Side-chain replacements in a nanobody against a Fusobacterium protein

The target was a dinitrogenase iron-molybdenum cofactor biosynthesis domain-containing protein from Fusobacterium, possibly a single domain of it: MKKVVAFPTRDGVNIEKHFGHSDKFFICVIENGVVSAQGITEELEKAHGAAAKLLKEKDVNVVITGHIASTVFEAIKNNGAEIIFGAEGNIEDAIKAYIQGTIVCKGKEEYVHHYTDHSHGECCKAK

The starting binder was a nanobody: QVQLQESGGGLVQPGGSLRLSCAASGTDIGDSTLGWYRQAPGKERELVASIFTSGRMVYAESVEGRFTISRDNVKNTLYLQMNSLKPEDTAMYYCRDFDTDSWGQGTQVTVSS

Computed backbone of the complex, before any changes:
Amino acid sequence: MKKVVAFPTRDGVNIEKHFGHSDKFFICVIENGVVSAQGITEELEKAHGAAAKLLKEKDVNVVITGHIASTVFEAIKNNGAEIIFGAEGNIEDAIKAYIQGTIVCKGKEEYVHHYTDHSHGECCKAK
Amino acid sequence: QVQLQESGGGLVQPGGSLRLSCAASGTDIGDSTLGWYRQAPGKERELVASIFTSGRMVYAESVEGRFTISRDNVKNTLYLQMNSLKPEDTAMYYCRDFDTDSWGQGTQVTVSS
Repeated sequence: MKKVVAFPTRDGVNIEKHFGHSDKFFICVIENGVVSAQGITEELEKAHGAAAKLLKEKDVNVVITGHIASTVFEAIKNNGAEIIFGAEGNIEDAIKAYIQGTIVCKGKEEYVHHYTDHSHGECCKAK
Repeated sequence: QVQLQESGGGLVQPGGSLRLSCAASGTDIGDSTLGWYRQAPGKERELVASIFTSGRMVYAESVEGRFTISRDNVKNTLYLQMNSLKPEDTAMYYCRDFDTDSWGQGTQVTVSS
């Protein structure tokens, strides 16, 4: 089974703790438990939706990230990609954990963050 | 104390090649994730290539297929082979040790006709 896996990053080596702080992706292609290709994307355009657009252009199937804004999460889901939350640290270690099936997807409630336009903050009625 | 020193930069015509070296001391480069960055005048420093402790090599799209990162653990030296050089590759090139967050002082690469 072929998977195209992306990690949000700035330094090209570590997963960004917050997806929105990344300016590029580390992308690898995993086929039958082996990495067959990898690369670093160009820096994201400073435009709304640029991350989801780039991920779609690169045919990304899986995004492995830390924290993420709900609007970005939904855009990536709409591309048809799987999302694993709460990852951190060196991308090499995360690749190994993903291939071995030991990577842990943390809770959506803790790692997917809603933004609201209300001056008083978040919508506290969300489930 | 980790020290990194780049060399091998210079003036080259478009289409030419250069090999950059980064001599390391105070660390075994085989135990570190390492990389090359570059900075053109008026631009931010950008990642060019990295090599992980596993030997996994990763390249920026702009240099894929033209540049090759490698290391020699016996000489404790990181390399960047740069082929098919373009004027856009003109920059100061730096090596970095990601585990110690150490940088070299840089070596200038100038590609002009």

The site spanned the target's loop from Asp11 to Asn14, strand residues Phe26 and Gln38 to Ile40, and the region around Asn90 and Glu92. The binder met it mainly through CDR2, with help from CDR1, CDR3 and the framework. All structures were models, and the binding effects were predicted from them, not measured. Numbering runs sequentially along each chain, not by an antibody scheme. Each mutant was made from, and compared with, the best design so far, called the incumbent.

T33I+F52L+V58I ranked worse, with no reliable pose. In the incumbent, Thr33 of CDR1 lay against target Val13. In CDR2, Phe52 covered target Val13, Phe26, Asn90 and Glu92, while Val58 rested on Phe26 and the Gln38 to Ile40 strand. These surfaces may have been sensitive to shape, but no single replacement could be blamed.

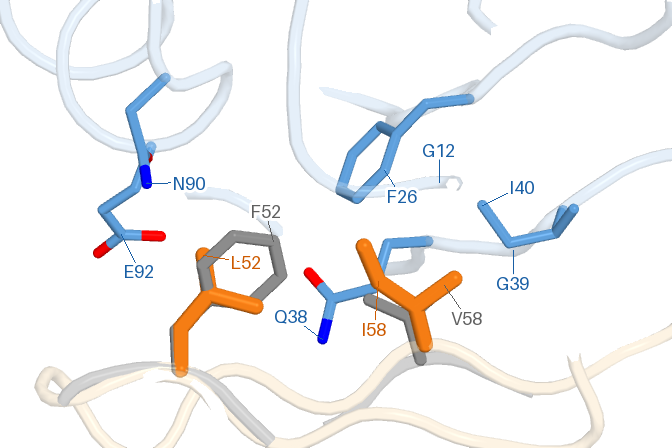
V58I and F52L overlaid on the earlier pose, with old side chains gray, new ones orange and target residues, including Phe26, Ile40 and Glu92, blue. Each close-up shows one of several predicted models, with close polar atoms joined by dashes; only those that persist from model to model count as bonds in the text.

R56K was predicted to bind worse and could not be placed confidently. The binder's Arg56, in CDR2, had packed along target Val35, hydrogen-bonded to Gln38 and formed a salt bridge with Glu92. Lysine kept the charge, but probably could not engage both polar partners as the broad guanidinium group had.

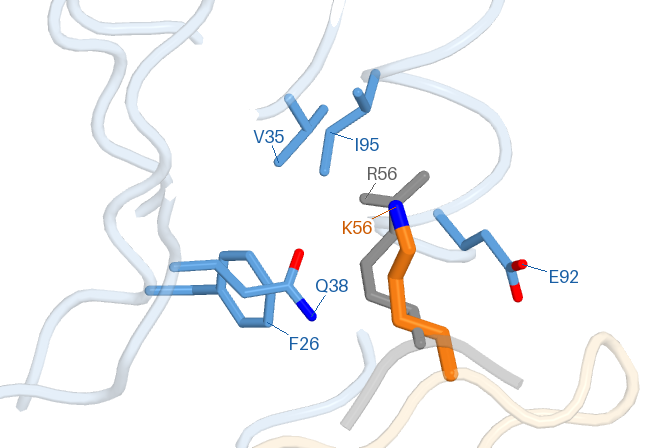
R56K beside target Val35, Gln38 and Glu92.

R56I+M57Y+V58Q also ranked worse, leaving the pose uncertain. It removed the salt bridge to target Glu92 and put a polar amide where Val58 had met target Phe26 and Ile40; either could have hurt. The binder's Met57 had bonded to target Gln38 only through its backbone.

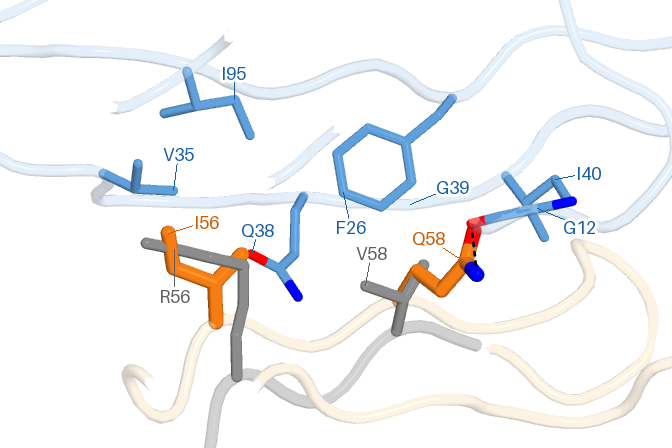
V58Q and R56I near target Phe26, Gln38 and Ile40.

With R56S, predicted binding was worse and no dependable pose emerged. Serine was presumably too short to replace either arginine's packing or its bonds to target Gln38 and Glu92.

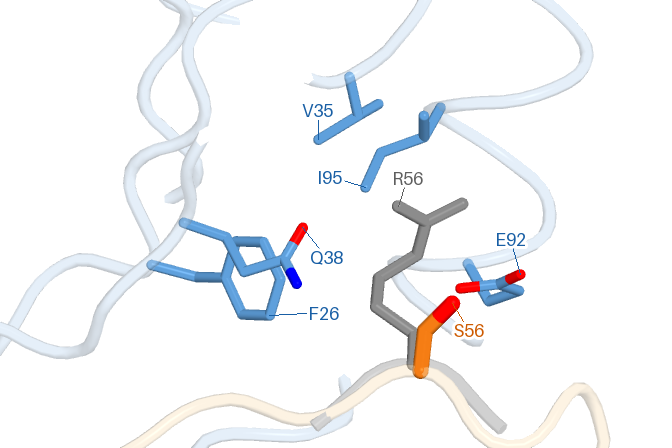
R56S overlaid on the earlier pose, near target Gln38 and Glu92.

S54I+R56S+R96L ranked below the incumbent, again without a settled pose. The binder's Ser54 had hydrogen-bonded to target Glu92, so this mutant removed both of that carboxylate's partners. Arg96, in CDR3, had only grazed target Asp11. Since R56S had already fared worse alone, little could be learned about the other replacements.

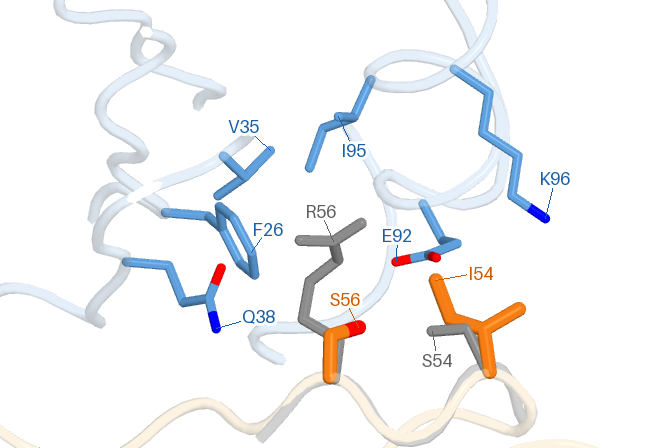
R56S and S54I overlaid on the earlier pose, around target Glu92 and Ile95.

Y59H ranked better and became the incumbent. Before and after, this CDR2 residue made a backbone-to-backbone hydrogen bond with target Ile40, which required no particular side chain. Elsewhere, the binder's Glu61 stopped packing against target Thr41. The contacts did not explain the gain.

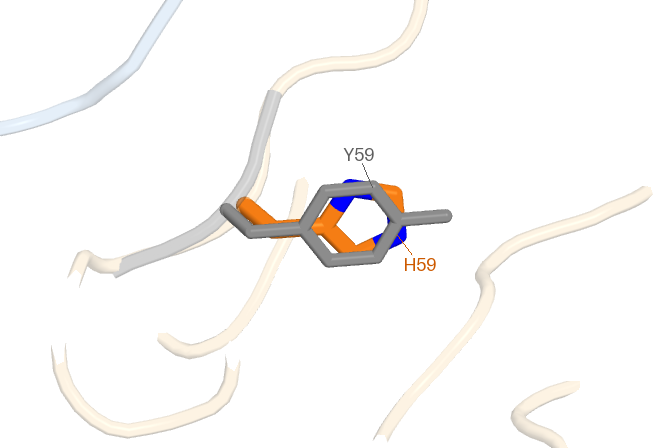
Y59H, with no target residue close enough to be drawn.

T33R was predicted to bind far worse, and its pose was unresolved. A small residue against target Val13 had become a long, charged one, which this design apparently could not accommodate.

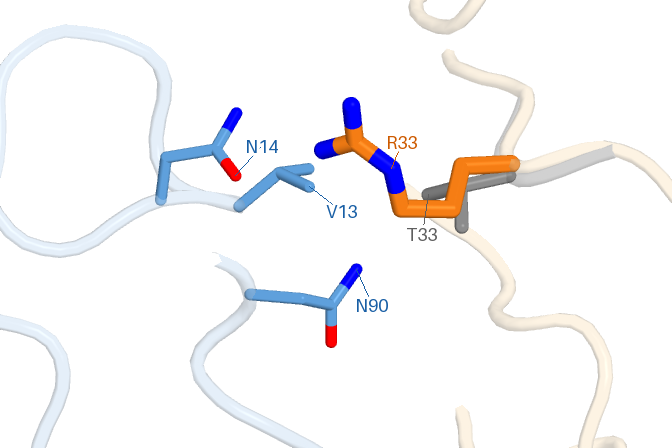
T33R overlaid on the earlier pose, near target Val13, Asn14 and Asn90.

F52W+S54E+F98R ranked far worse and gave no trustworthy pose. It enlarged the binder's ring at 52, set a negative charge beside target Glu92, and removed the CDR3 ring that had lain on target Asp11 and Val13. Crowding, repulsion and lost packing were all plausible causes.

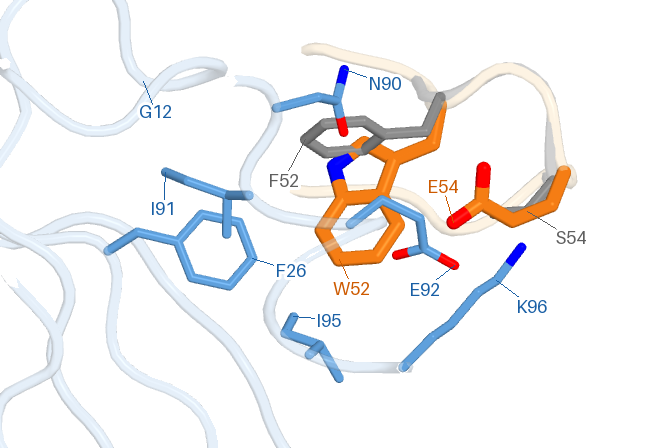
F52W and S54E overlaid on the earlier pose, near target Phe26, Asn90 and Glu92.

For T33V+R56K+V58I, the prediction was far worse binding, with no clear placement. The replacements were chemically mild, but all fell on residues touching the target, at Val13, Glu92 and Ile40 respectively. R56K had been unfavorable by itself and may have accounted for part of the loss.

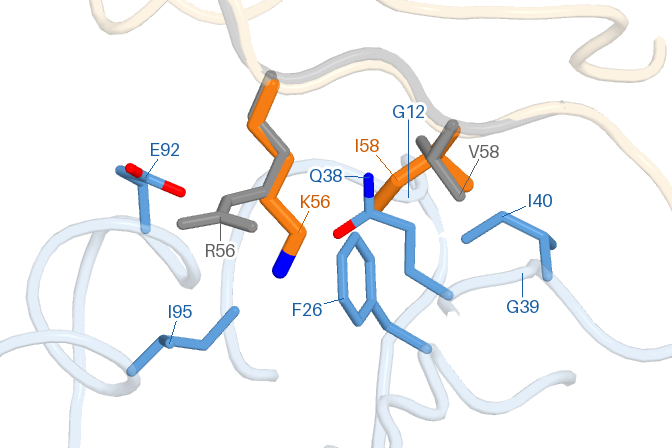
V58I and R56K overlaid on the earlier pose, near target Gln38, Ile40 and Glu92.

T33R+H59Y+F98W ranked far worse, also with an uncertain pose. It repeated one unfavorable replacement and reversed a favorable one, so the effect of a larger ring against target Asp11 and Val13 could not be separated.

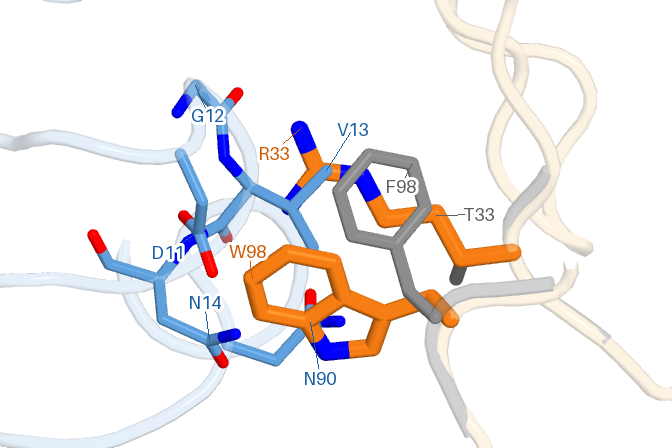
F98W and T33R overlaid on the earlier pose, along target Asp11 to Asn14.

F98Y was predicted to bind better and was carried forward. Tyrosine retained phenylalanine's packing on target Asp11 and Val13 and added a hydrogen bond to the Asp11 backbone. The likely benefit was a hydroxyl that reached the loop's main chain at no cost in ring contact. The binder's framework Leu47 also picked up contact with target Ile40.

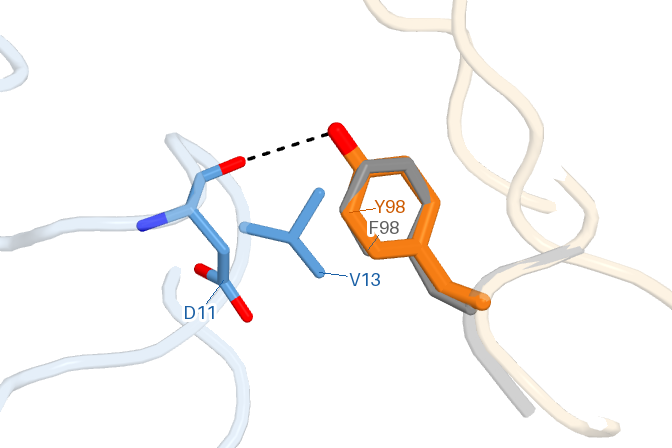
F98Y against target Asp11 and Val13.

T33R, now on the Tyr98 incumbent, ranked far worse. No convincing pose replaced the one with Thr33 against target Val13, so the new bond nearby had not been enough to make arginine acceptable.

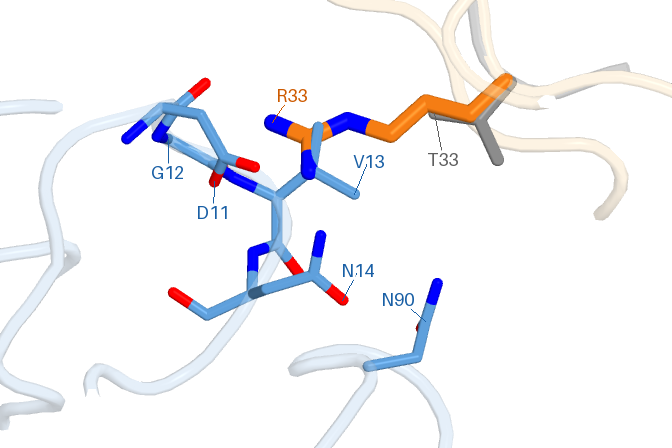
T33R overlaid on the earlier pose, near target Val13, Asn14 and Asn90.

T33R+R56M+M57H ranked better, and all three replacements entered the incumbent. Arg33 kept the contact with target Val13, reached Asn90 and hydrogen-bonded to Asn14. Met56 gave up arginine's polar bonds and its contact with target Val35, but still lay along Gln38 and Glu92 and now packed on Phe26 and Ile95. His57 preserved the backbone bond to target Gln38, and Phe52 gained contact with target Ile91. Because T33R alone had ranked far worse, its fit evidently depended on the accompanying changes. A flexible, uncharged methionine may have let CDR2 settle differently, but no mutant isolated its contribution.

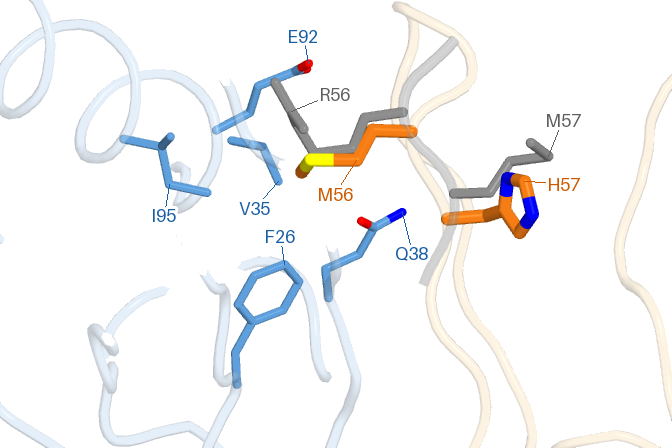
R56M and M57H near target Phe26, Gln38, Glu92 and Ile95.

R96K ranked about level, and the incumbent stayed. The binder's Arg96 had only brushed target Asp11, and lysine made no consistent contact, suggesting that little binding depended on that touch.

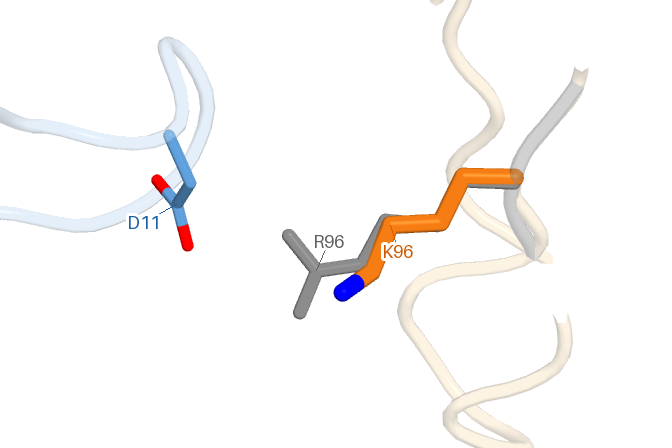
R96K near target Asp11.

S54D+H59W+Y98F was predicted to bind far worse and had no reliable pose. Aspartate put a like charge where Ser54 had bonded to target Glu92, and phenylalanine lacked the hydroxyl for the target's Asp11 backbone. Tryptophan added bulk where His59 had, in this incumbent, only lightly touched target Ile40. Their shares of the loss were unknown.

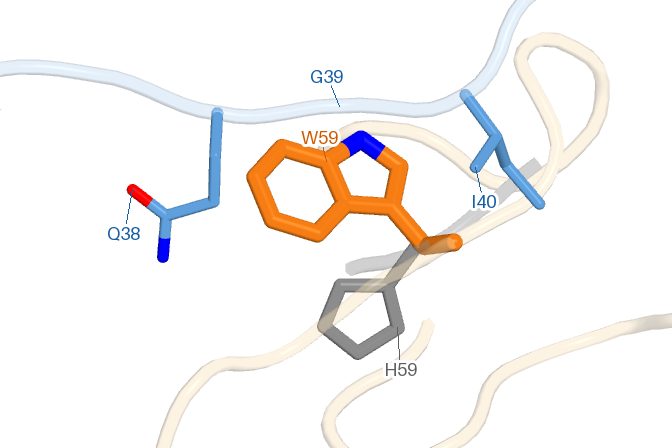
H59W overlaid on the earlier pose, beside target Gln38, Gly39 and Ile40.

M56H ranked far worse, leaving the binder without a confident placement. Methionine had fitted among target Phe26, Gln38, Glu92 and Ile95. A rigid, polar ring probably could not follow that partly hydrophobic surface.

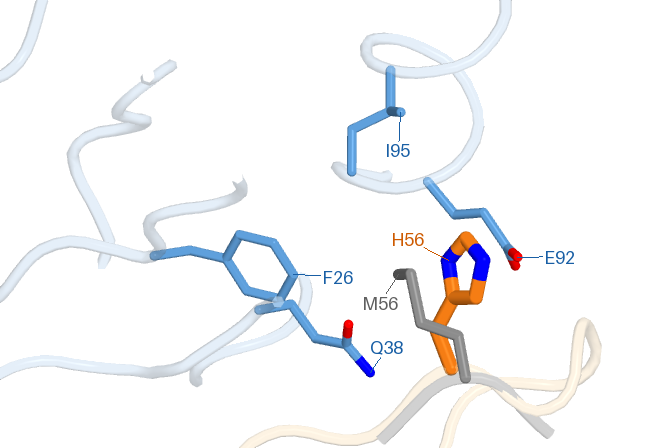
M56H overlaid on the earlier pose, among target Phe26, Gln38, Glu92 and Ile95.

H57P improved the ranking and was kept. The backbone bond to target Gln38 survived, while the binder's Met56 lost contact with target Ile95. Proline may have stiffened CDR2 in a suitable shape, though the contacts themselves offered no reason for the gain.

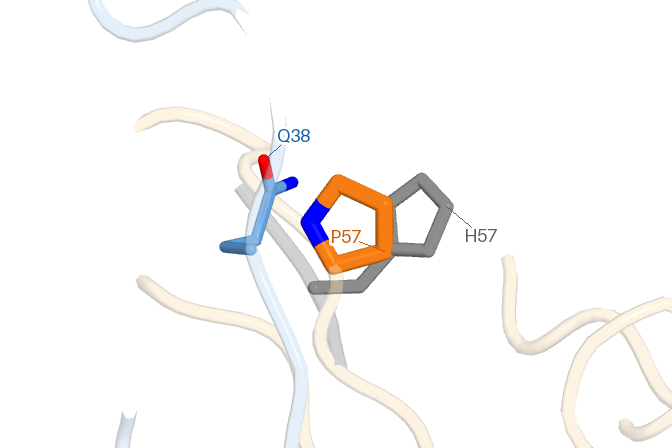
H57P beside target Gln38.

With S50F, the mutant ranked far worse and lacked a dependable pose. The binder's Ser50, in CDR2, had sat just within reach of target Asp11, Gly12 and Val13. That light contact probably concealed a space too tight for a phenyl ring.

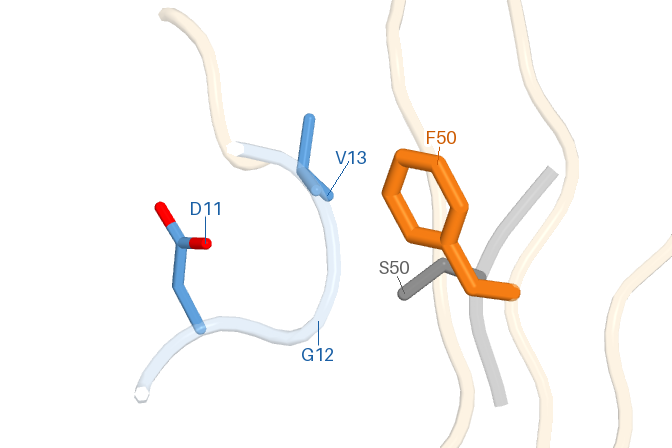
S50F near target Asp11, Gly12 and Val13.

The best design overall carried T33R+R56M+M57P+Y59H+F98Y. It ranked far better than the start, and its predicted interface was confident: QVQLQESGGGLVQPGGSLRLSCAASGTDIGDSRLGWYRQAPGKERELVASIFTSGMPVHAESVEGRFTISRDNVKNTLYLQMNSLKPEDTAMYYCRDYDTDSWGQGTQVTVSS

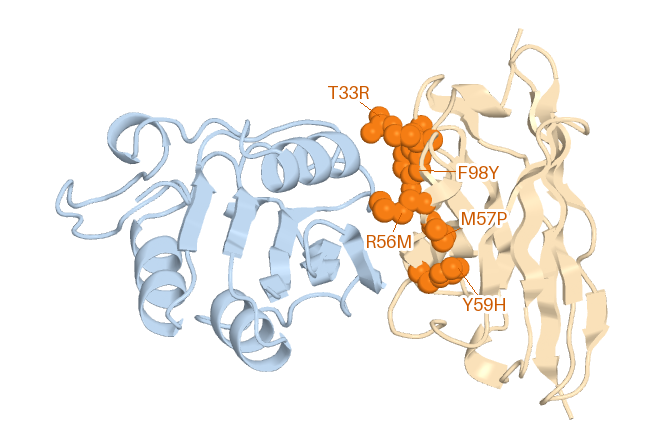
The final complex, with the target pale blue, the binder pale orange and side chains that differ from the start as orange spheres.

The predictions favored a binder that covered the target's hydrophobic patch and hydrogen-bonded to the backbone beside it. The binder's Phe52 lay over target Val13, Phe26 and Asn90 to Glu92, Val58 over Phe26 and Ile40, and Leu47 against Ile40. Positions 52 and 58 were changed only in combinations, so their exact size limits remained open. Binder residues 57, 59 and 61 held target Gln38 and Ile40 through main-chain bonds, with proline preferred at 57 and histidine at 59, and Glu61 added a salt bridge to target Lys58.

At the target's Asp11 loop, the models favored tyrosine at binder position 98, offering both a ring and a hydrogen-bond donor. Near target Glu92 they retained a small donor, serine, at 54. Position 56 suited arginine or, in the winning combination, methionine. Arg33 was favored only once introduced together with R56M+M57H. The predictions argued against lysine, serine or histidine at 56, against a bulky ring at 50 and, less directly, against an acid at 54 facing target Glu92.